The starting design is a nanobody that lies across the strands and adjoining loops of a cupin from Thioflexithrix psekupsensis.

Target sequence: MLLVKGNLFDTPSIPSASEHFEVLLQESGGQIERIISHHYASPPDFWYDSPQSEWVVLLRGQAALEFTDNTNTETILLNSGDYCRIAPRQRHRIAWTAENTLWLAVHFAESSPCD

Starting nanobody: QVQLQESGGGLEQPGGSLRLSCATSGVIFRIYRIGWYRQAPGKQRELVATFRGRRRVGYADFVEGRFTISRDNAKNTVYLQMNGLRPEDTAVYYCHALLYDDESAQLYDYWGQGTQVTVSS

The predicted pose of the binder on its target:
């Protein structure tokens, strides 16, 4: 087996108002990715979701995430070390990030409806 | 570089469906956003649906759950499934990709030539 070593903090430079995505691992519906956001915000009136649940941690920088259920909008501030869970199909967006904001996102395989 | 080729447009009745395809070529693994814009006559081009990264999908509010964006990585193709079509959906639909190039540290926009969608009134 080939052992692969990397360092999440070895990051490329990116333009302002942009993001960079790198898939670090992808297996059977699951995914680990590194995200770099540099003074970034989601497009106006645009909300994102995913069919899979996501666990995301901010490793460097600062960000504000917005979540909505079509009635209420909630803003969550994240500093280094903060994480959050995003449920399947939970609508969210990036309100803003600081420069050189580094995230690690883990996506799980799509789960059956339950509970 | 990246080339984008749209297809699947056409004429449809209200409530009907169309599936648009955007075939991509080139260095598509560097695409951090790929999706669909539309432009009706006399209007500004507007974002309809897009991927952010590989899995996250976003939709404009006017889509109202009627459209679904998807991709087939084996075919390097992004799709827009359009259901519940309305006359106001009539527009030229463009595939759009944003790529980050590590060597130049620049963000590049790529556009297809567009495909016409017409929904009768």
């Amino acid at each position: 087996m080939l052992l692969v070593k990397g360092n999440l903090f070895d990051t490329p430079s990116i333009p302002s108002a942009s993001e960079h995505f790198e898939v670090l691992l992808q297996e059977s519906g699951g995914q680990i990715e590194r995200i770099i956001s540099h003074h970034y915000a989601s497009p106006p009136d645009f909300w994102y979701d995913s069919p899979q649940s996501e666990w995301v941690v901010l490793l460097r920088g600062q960000a504000a995430l917005e979540f909505t259920d079509n009635t209420n909008t909630e803003t969550i501030l994240l500093n280094s070390g903060d994480y959050c869970r995003i449920a399947p199909r939970q609508r969210h967006r990036i309100a803003w990030t600081a420069e050189n904001t580094l995230w690690l996102a883990v996506h799980f395989a799509e789960s059956s409806p339950c509970d | 570089q990246v080339q984008l080729q749209e297809s699947g447009g056409g004429l449809e009745q209200p409530g009907g469906s169309l599936r648009l395809s955007c075939a991509t070529s080139g260095v598509i693994f560097r695409i951090y956003r790929i999706g669909w814009y539309r432009q009706a006559p006399g209007k500004q081009r507007e974002l309809v649906a897009t991927f952010r990264g590989r899995r996250r999908v976003g939709y404009a509010d006017f889509v109202e759950g009627r459209f679904t964006i998807s991709r087939d990585n084996a075919k390097n193709t992004v799709y827009l499934q359009m259901n519940g079509l309305r006359p106001e959906d009539t527009a030229v639909y463009y595939c759009h990709a944003l790529l980050y190039d590590d060597e130049s540290a620049q963000l590049y926009d790529y556009w297809g030539q567009g495909t016409q969608v017409t929904v009768s009134s």

All structures and binding changes here are computed predictions, not measurements. Numbering runs sequentially along each chain, with no antibody scheme.

CDR2 supplies much of the interface. Its Arg52 forms a salt bridge with target Glu19, Arg56 pairs with target Glu33 and Glu54, and Val57 bonds backbone to backbone with target Asp49. Framework Leu47 rests on target Pro43 and Phe46, CDR1's Tyr32 meets target Glu19 and Phe21, and CDR3 covers the target's stretch from Ser13 to His20.

The first design has phenylalanine in place of Leu107, and the modelled interaction gets weaker. Leucine touches target Pro15 and Ser18, whereas the ring keeps only Pro15. New polar contacts elsewhere apparently do not compensate, so leucine stays.

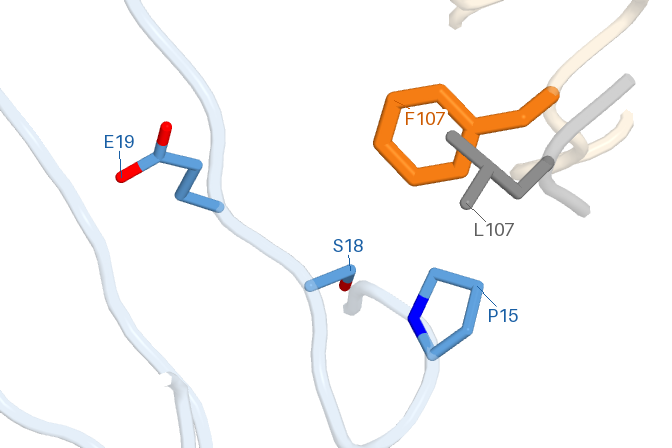
Phenylalanine (orange) in place of Leu107 (gray), beside target Pro15, Ser18 and Glu19 (blue). Each close-up shows one of several predicted models, with close polar atoms joined by dashes; the discussion ignores those that don't recur across predictions.

With alanine in place of Arg52 and glutamate in place of Ala105, the predicted effect is positive. Of the arginine's contacts, Ala52 keeps only target Tyr48, but binder Arg33 takes over the salt bridge to target Glu19 and Val57 gains a hold on target Ser50. Glu105 only grazes target Ser13. Removing a long side chain may let its neighbours settle, though neither replacement is tested alone. Both are carried forward.

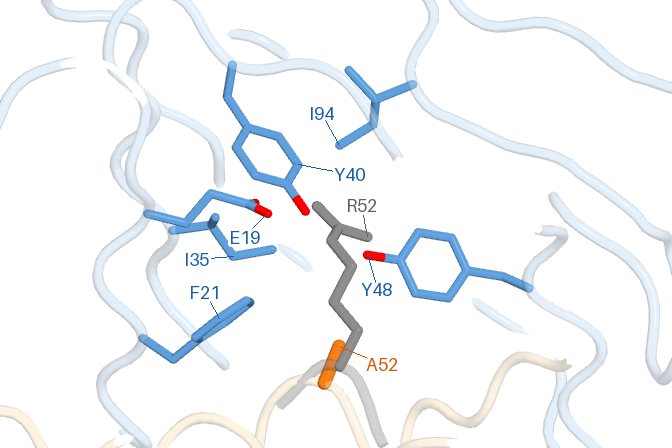
Alanine in place of Arg52, near target Glu19, Phe21 and Tyr48.

Lysine in place of Arg55 and tryptophan in place of Tyr100 leave predicted binding about level and are not kept. Lysine adds contacts with target Gly29 and His107, while tryptophan trades a hydrogen bond to target Ser13 for contact with Ile14.

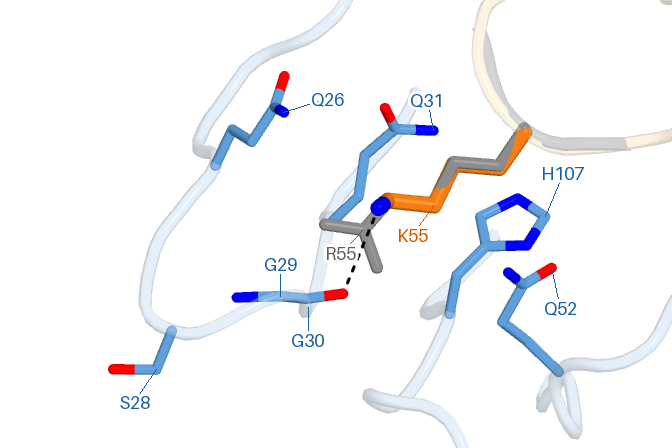
Lysine in place of Arg55, near target Gly29, Gln31, Gln52 and His107.

Alanine in place of Arg56 is expected to reduce affinity sharply. The arginine bridges target Glu33 and Glu54, bonds to His107 and lies against Tyr48. With only a methyl group there, the nanobody cannot be placed reliably, which suggests that this acidic site anchors the complex.

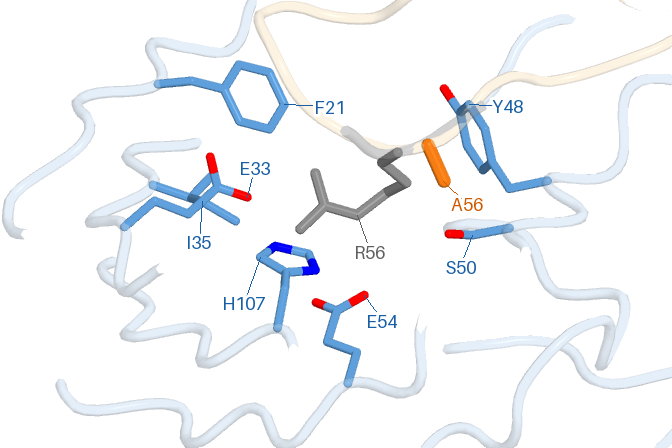
Alanine in place of Arg56, near target Glu33, Glu54 and His107.

With leucine in place of Val57, the predicted effect is negative. The backbone bonds to target Asp49 and Ser50 persist, and the longer side chain also reaches Pro51, so the contacts do not explain the decline.

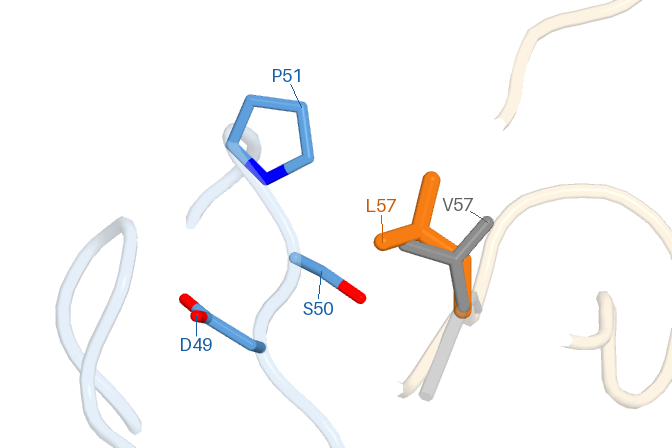
Leucine in place of Val57, beside target Asp49, Ser50 and Pro51.

Isoleucine in place of Tyr100, together with histidine in place of Leu107, makes little difference to the modelled interaction. They keep their respective contacts with target His20 and Pro15. The tyrosine's bond to the backbone of target Ser13 goes, but binder Glu105 supplies one, perhaps compensating. Neither is adopted.

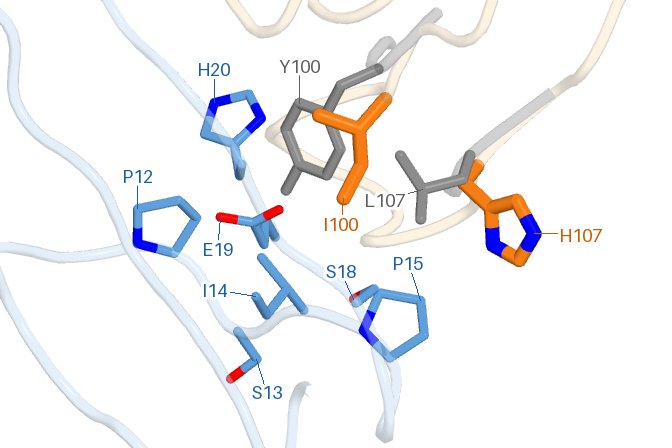
Isoleucine in place of Tyr100 and histidine in place of Leu107, near target Ser13, Pro15 and His20.

The next design has aspartate in place of Gly58 and glycine in place of Tyr100, and the predicted effect is strongly negative. No dependable binding arrangement emerges. Gly58 sits close to target residues Phe46 to Asp49, where an acidic side chain could be both crowded and repelled, but losing the tyrosine's contact with target His20 may also matter.

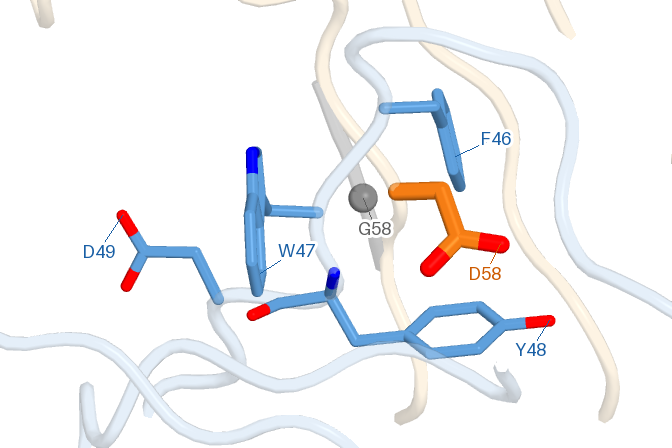
Aspartate in place of Gly58, overlaid on the earlier pose beside target Phe46 to Asp49.

Lysine in place of Arg33 and arginine in place of Ala52 are expected to reduce affinity. The restored Arg52 reclaims target Glu19, while lysine fails to reproduce Arg33's hydrogen bonds to target Tyr40 and Tyr48. Binder Val57 also lets go of target Ser50. Position 33 thus appears the better place from which to reach that glutamate.

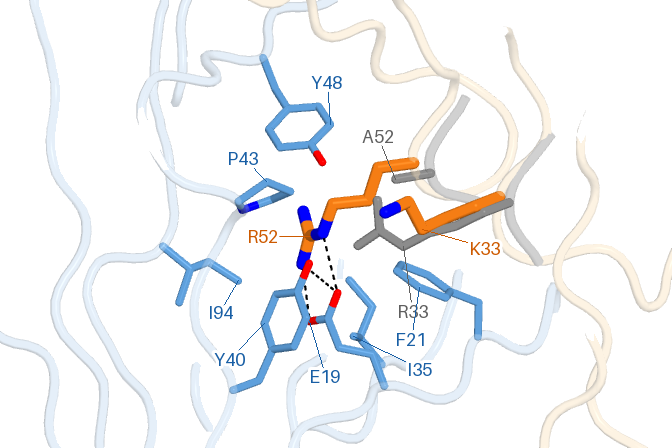
Lysine in place of Arg33 and arginine in place of Ala52, near target Glu19, Tyr40 and Tyr48.

With glycine in place of Tyr59, the modelled interaction gets much weaker, and the nanobody's position becomes uncertain. Tyrosine pairs its backbone with target Trp47 and rests on Asp49. Glycine could make the same backbone bond, but it lacks the ring and its flexibility may loosen the strand.

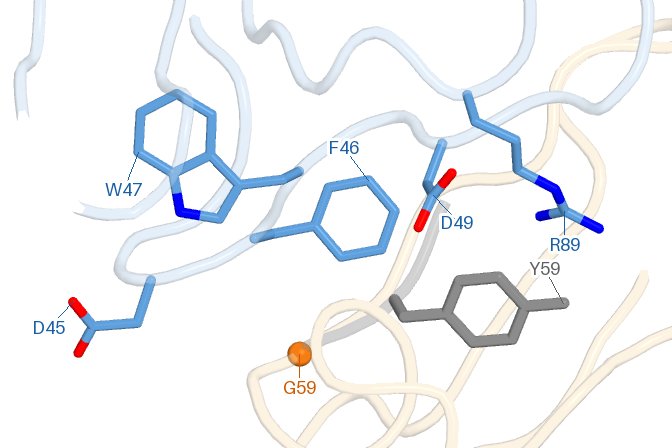
Glycine in place of Tyr59, overlaid on the earlier pose beside target Trp47 and Asp49.

Serine in place of Arg55 and glycine in place of Asp102 have a neutral predicted effect and are left behind. Serine only brushes target Gln31 and Gln52, on which the arginine rests, so that packing seems dispensable. Position 102 has no lasting target contact in either form.

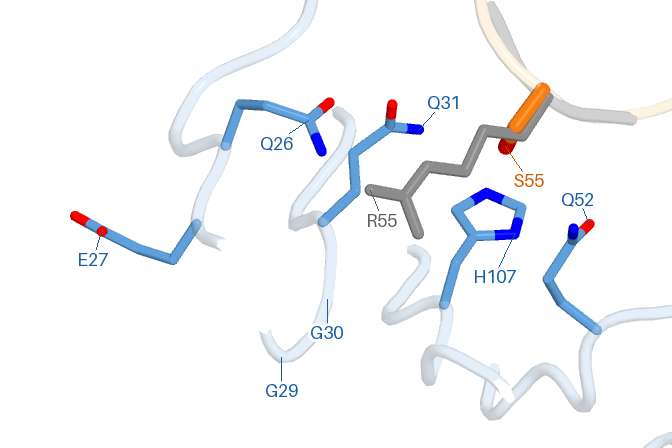
Serine in place of Arg55, near target Gln31, Gln52 and His107.

Proline in place of Asp102 leaves expected affinity essentially unchanged. Neither residue engages the target consistently, and CDR3 seems to tolerate the stiffer backbone. The best design so far keeps its aspartate.

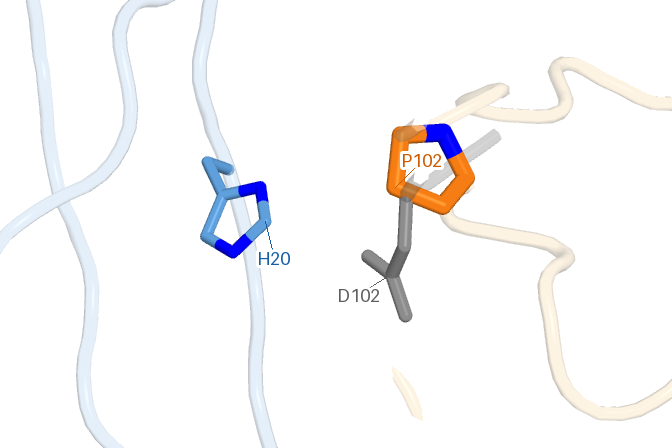
Proline in place of Asp102, with target His20.

Threonine in place of Ile28 and glutamine in place of Leu107 are expected to enhance affinity. Position 28 makes no lasting contact, and glutamine only skims target Pro15 and Ser18, where leucine lay against the proline. Elsewhere, binder Arg30 and Arg54 gain contact with target Glu22 and Gln31, respectively. The benefit may be indirect and cannot be assigned to either replacement. Both enter the best design so far.

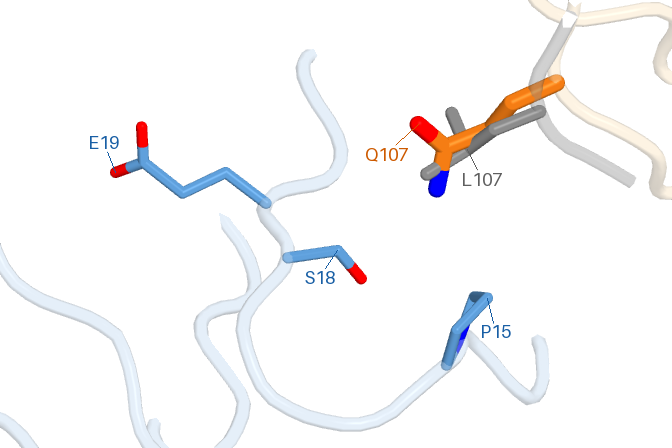
Glutamine in place of Leu107, beside target Pro15, Ser18 and Glu19.

Tryptophan in place of Tyr59 has a strongly negative predicted effect. The contacts with target Trp47 and Asp49 survive, but binder Leu47, Arg54 and Arg55 lose contacts with target Pro43, Gln26 and Gly29, respectively. The larger ring may shift how the whole nanobody sits.

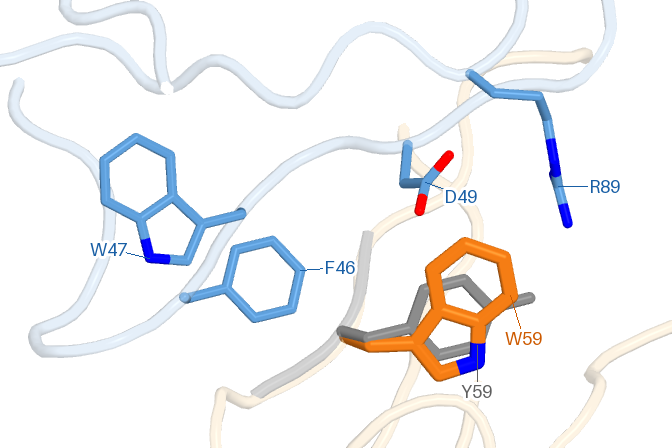
Tryptophan in place of Tyr59, near target Trp47, Asp49 and Arg89.

With serine in place of Thr50 and tyrosine in place of Gly58, the modelled interaction gets far weaker, leaving no trustworthy placement. Serine removes a methyl group from a residue that touches target Phe46, while tyrosine adds bulk beside the paired backbones. Crowding at position 58 would fit the earlier aspartate design too, although neither design isolates it.

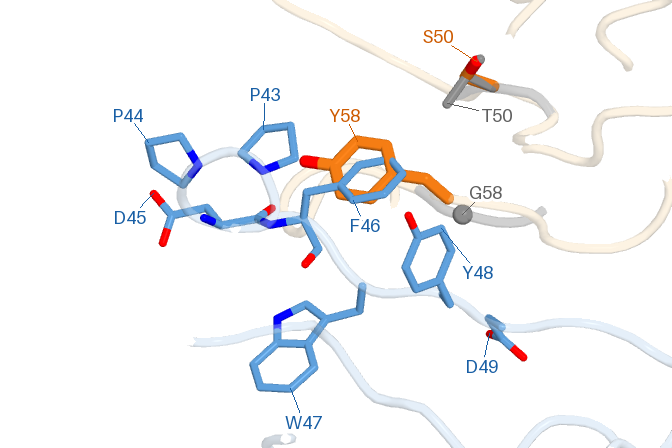
Serine in place of Thr50 and tyrosine in place of Gly58, overlaid on the earlier pose near target Phe46 to Asp49.

Tyrosine in place of Arg56 and arginine in place of Tyr100 are expected to reduce affinity greatly. The complex has no well-defined arrangement. A neutral ring cannot form the salt bridges to target Glu33 and Glu54, a likely cause given the alanine result, though the new charge near target His20 could contribute.

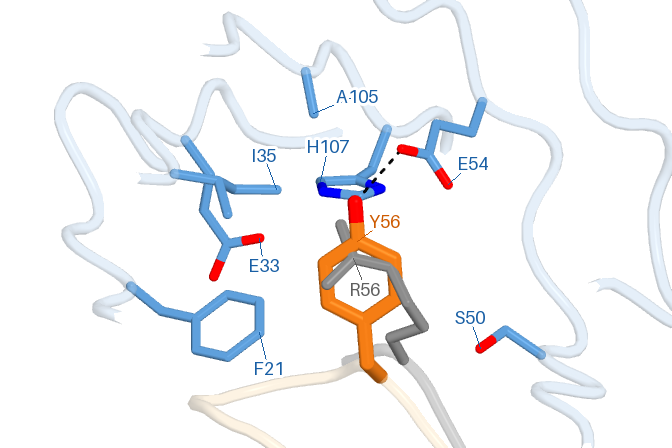
Tyrosine in place of Arg56, near target Glu33, Glu54 and His107.

For leucine in place of Arg54 and lysine in place of Arg56, the predicted effect is markedly negative. Leucine preserves the packing against target Val23, Gln26 and Gln31 but loses the hydrogen bond to Gln26. Lysine keeps target Glu54 and bonds to His92, giving up Glu33 and His107. Its single amino group seems unable to span the partners of arginine's broad guanidinium, though either replacement may contribute to the loss.

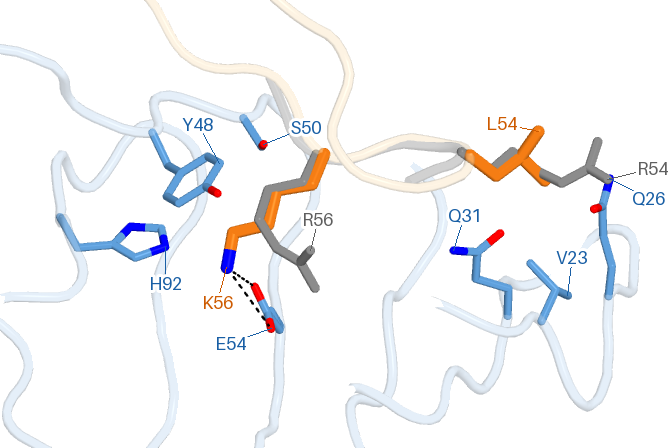
Leucine in place of Arg54 and lysine in place of Arg56, near target Gln26, Glu54 and His92.

Phenylalanine in place of Gly53 makes the modelled interaction weaker. The ring settles on target Phe21, Val23 and Glu33, where glycine makes little contact. However, binder Arg33 loses its salt bridge to target Glu19 and Arg30 leaves target Glu22, so filling this space may displace more useful contacts.

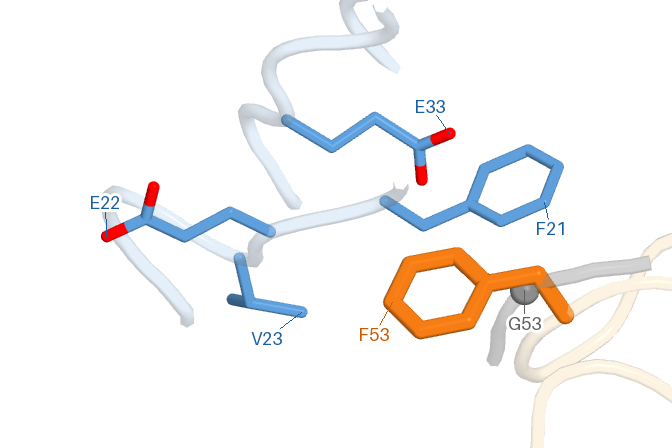
Phenylalanine in place of Gly53, beside target Phe21, Val23 and Glu33.

With aspartate in place of Tyr32, the modelled interaction gets stronger. Aspartate retains the contacts with target His20 and Phe21 and adds a hydrogen bond to the Phe21 backbone. Binder Arg30 now touches target His20, and Glu105 engages target Pro12 and Ser13. A short hydrogen-bond acceptor appears to suit this strand, and it is carried forward.

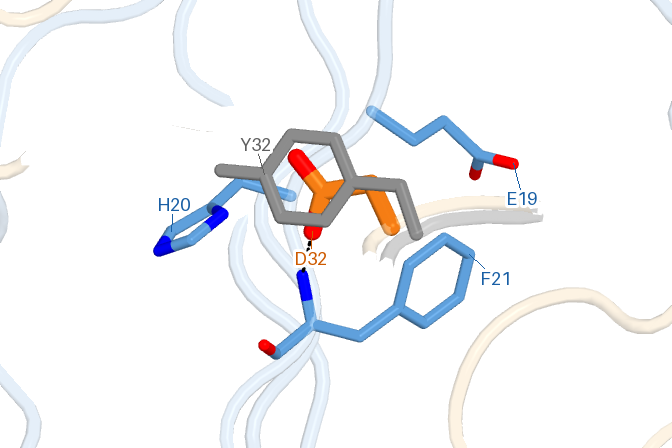
Aspartate in place of Tyr32, beside target Glu19, His20 and Phe21.

Tryptophan in place of Tyr59, combined with aspartate in place of Tyr100, is expected to reduce affinity substantially. Tryptophan again keeps its local contacts while binder Leu47 loses target Pro43. Asp100 gives up target Ser13 and Ile14 and bonds to His20, which loses its bond to binder Asp32. Tryptophan's earlier result suggests it could account for much of the drop.

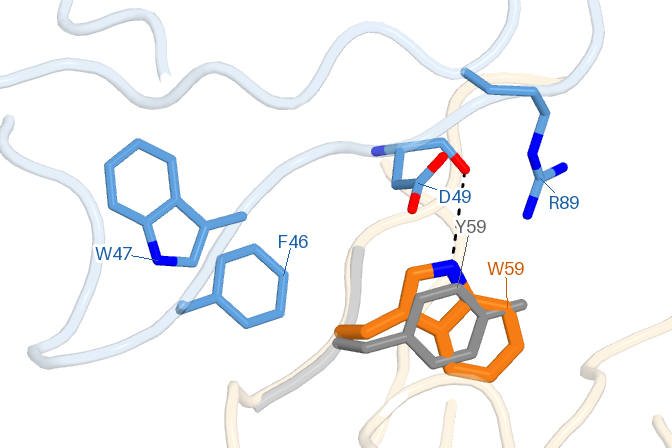
Tryptophan in place of Tyr59, with target Phe46, Trp47 and Asp49.

The best design overall carries Thr28, Asp32, Ala52, Glu105 and Gln107. Its interface is confidently modelled, and its predicted binding is far stronger than that of the starting design.

Final nanobody: QVQLQESGGGLEQPGGSLRLSCATSGVTFRIDRIGWYRQAPGKQRELVATFAGRRRVGYADFVEGRFTISRDNAKNTVYLQMNGLRPEDTAVYYCHALLYDDESEQQYDYWGQGTQVTVSS

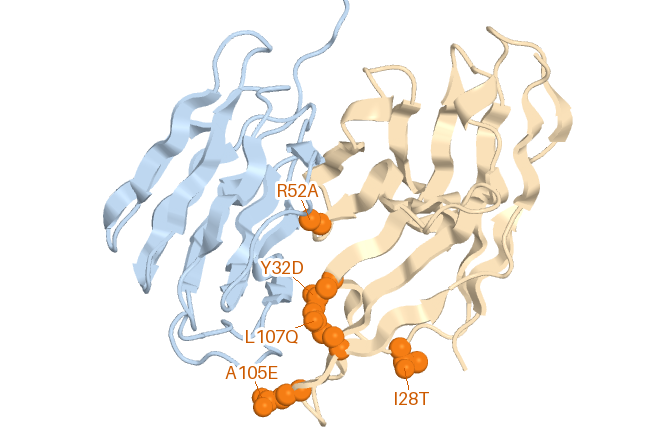
The final complex, with the target pale blue, the nanobody pale orange and the replaced side chains as orange spheres.

The predictions favor a binder built around CDR2, with arginine at position 56 spanning target Glu33, Glu54 and His107, and Val57 and Tyr59 pairing their backbones with target Asp49 and Trp47. Glycine is preferred at 53 and looks safest at 58. Around target Glu19 to Phe21, they favor Arg33 alongside a small residue at 52, and aspartate at 32. Glu105 and Gln107 end up making polar contacts with target Ser13 and Ser18, though each arrives with a second replacement. Binder positions 55 and 102 appear tolerant, and 100 seems to accept other large hydrophobic residues. The changes to avoid are removing Arg56, shrinking or enlarging Tyr59, and adding bulk at 53, 57, 58 or 107, even where it offers more local contact.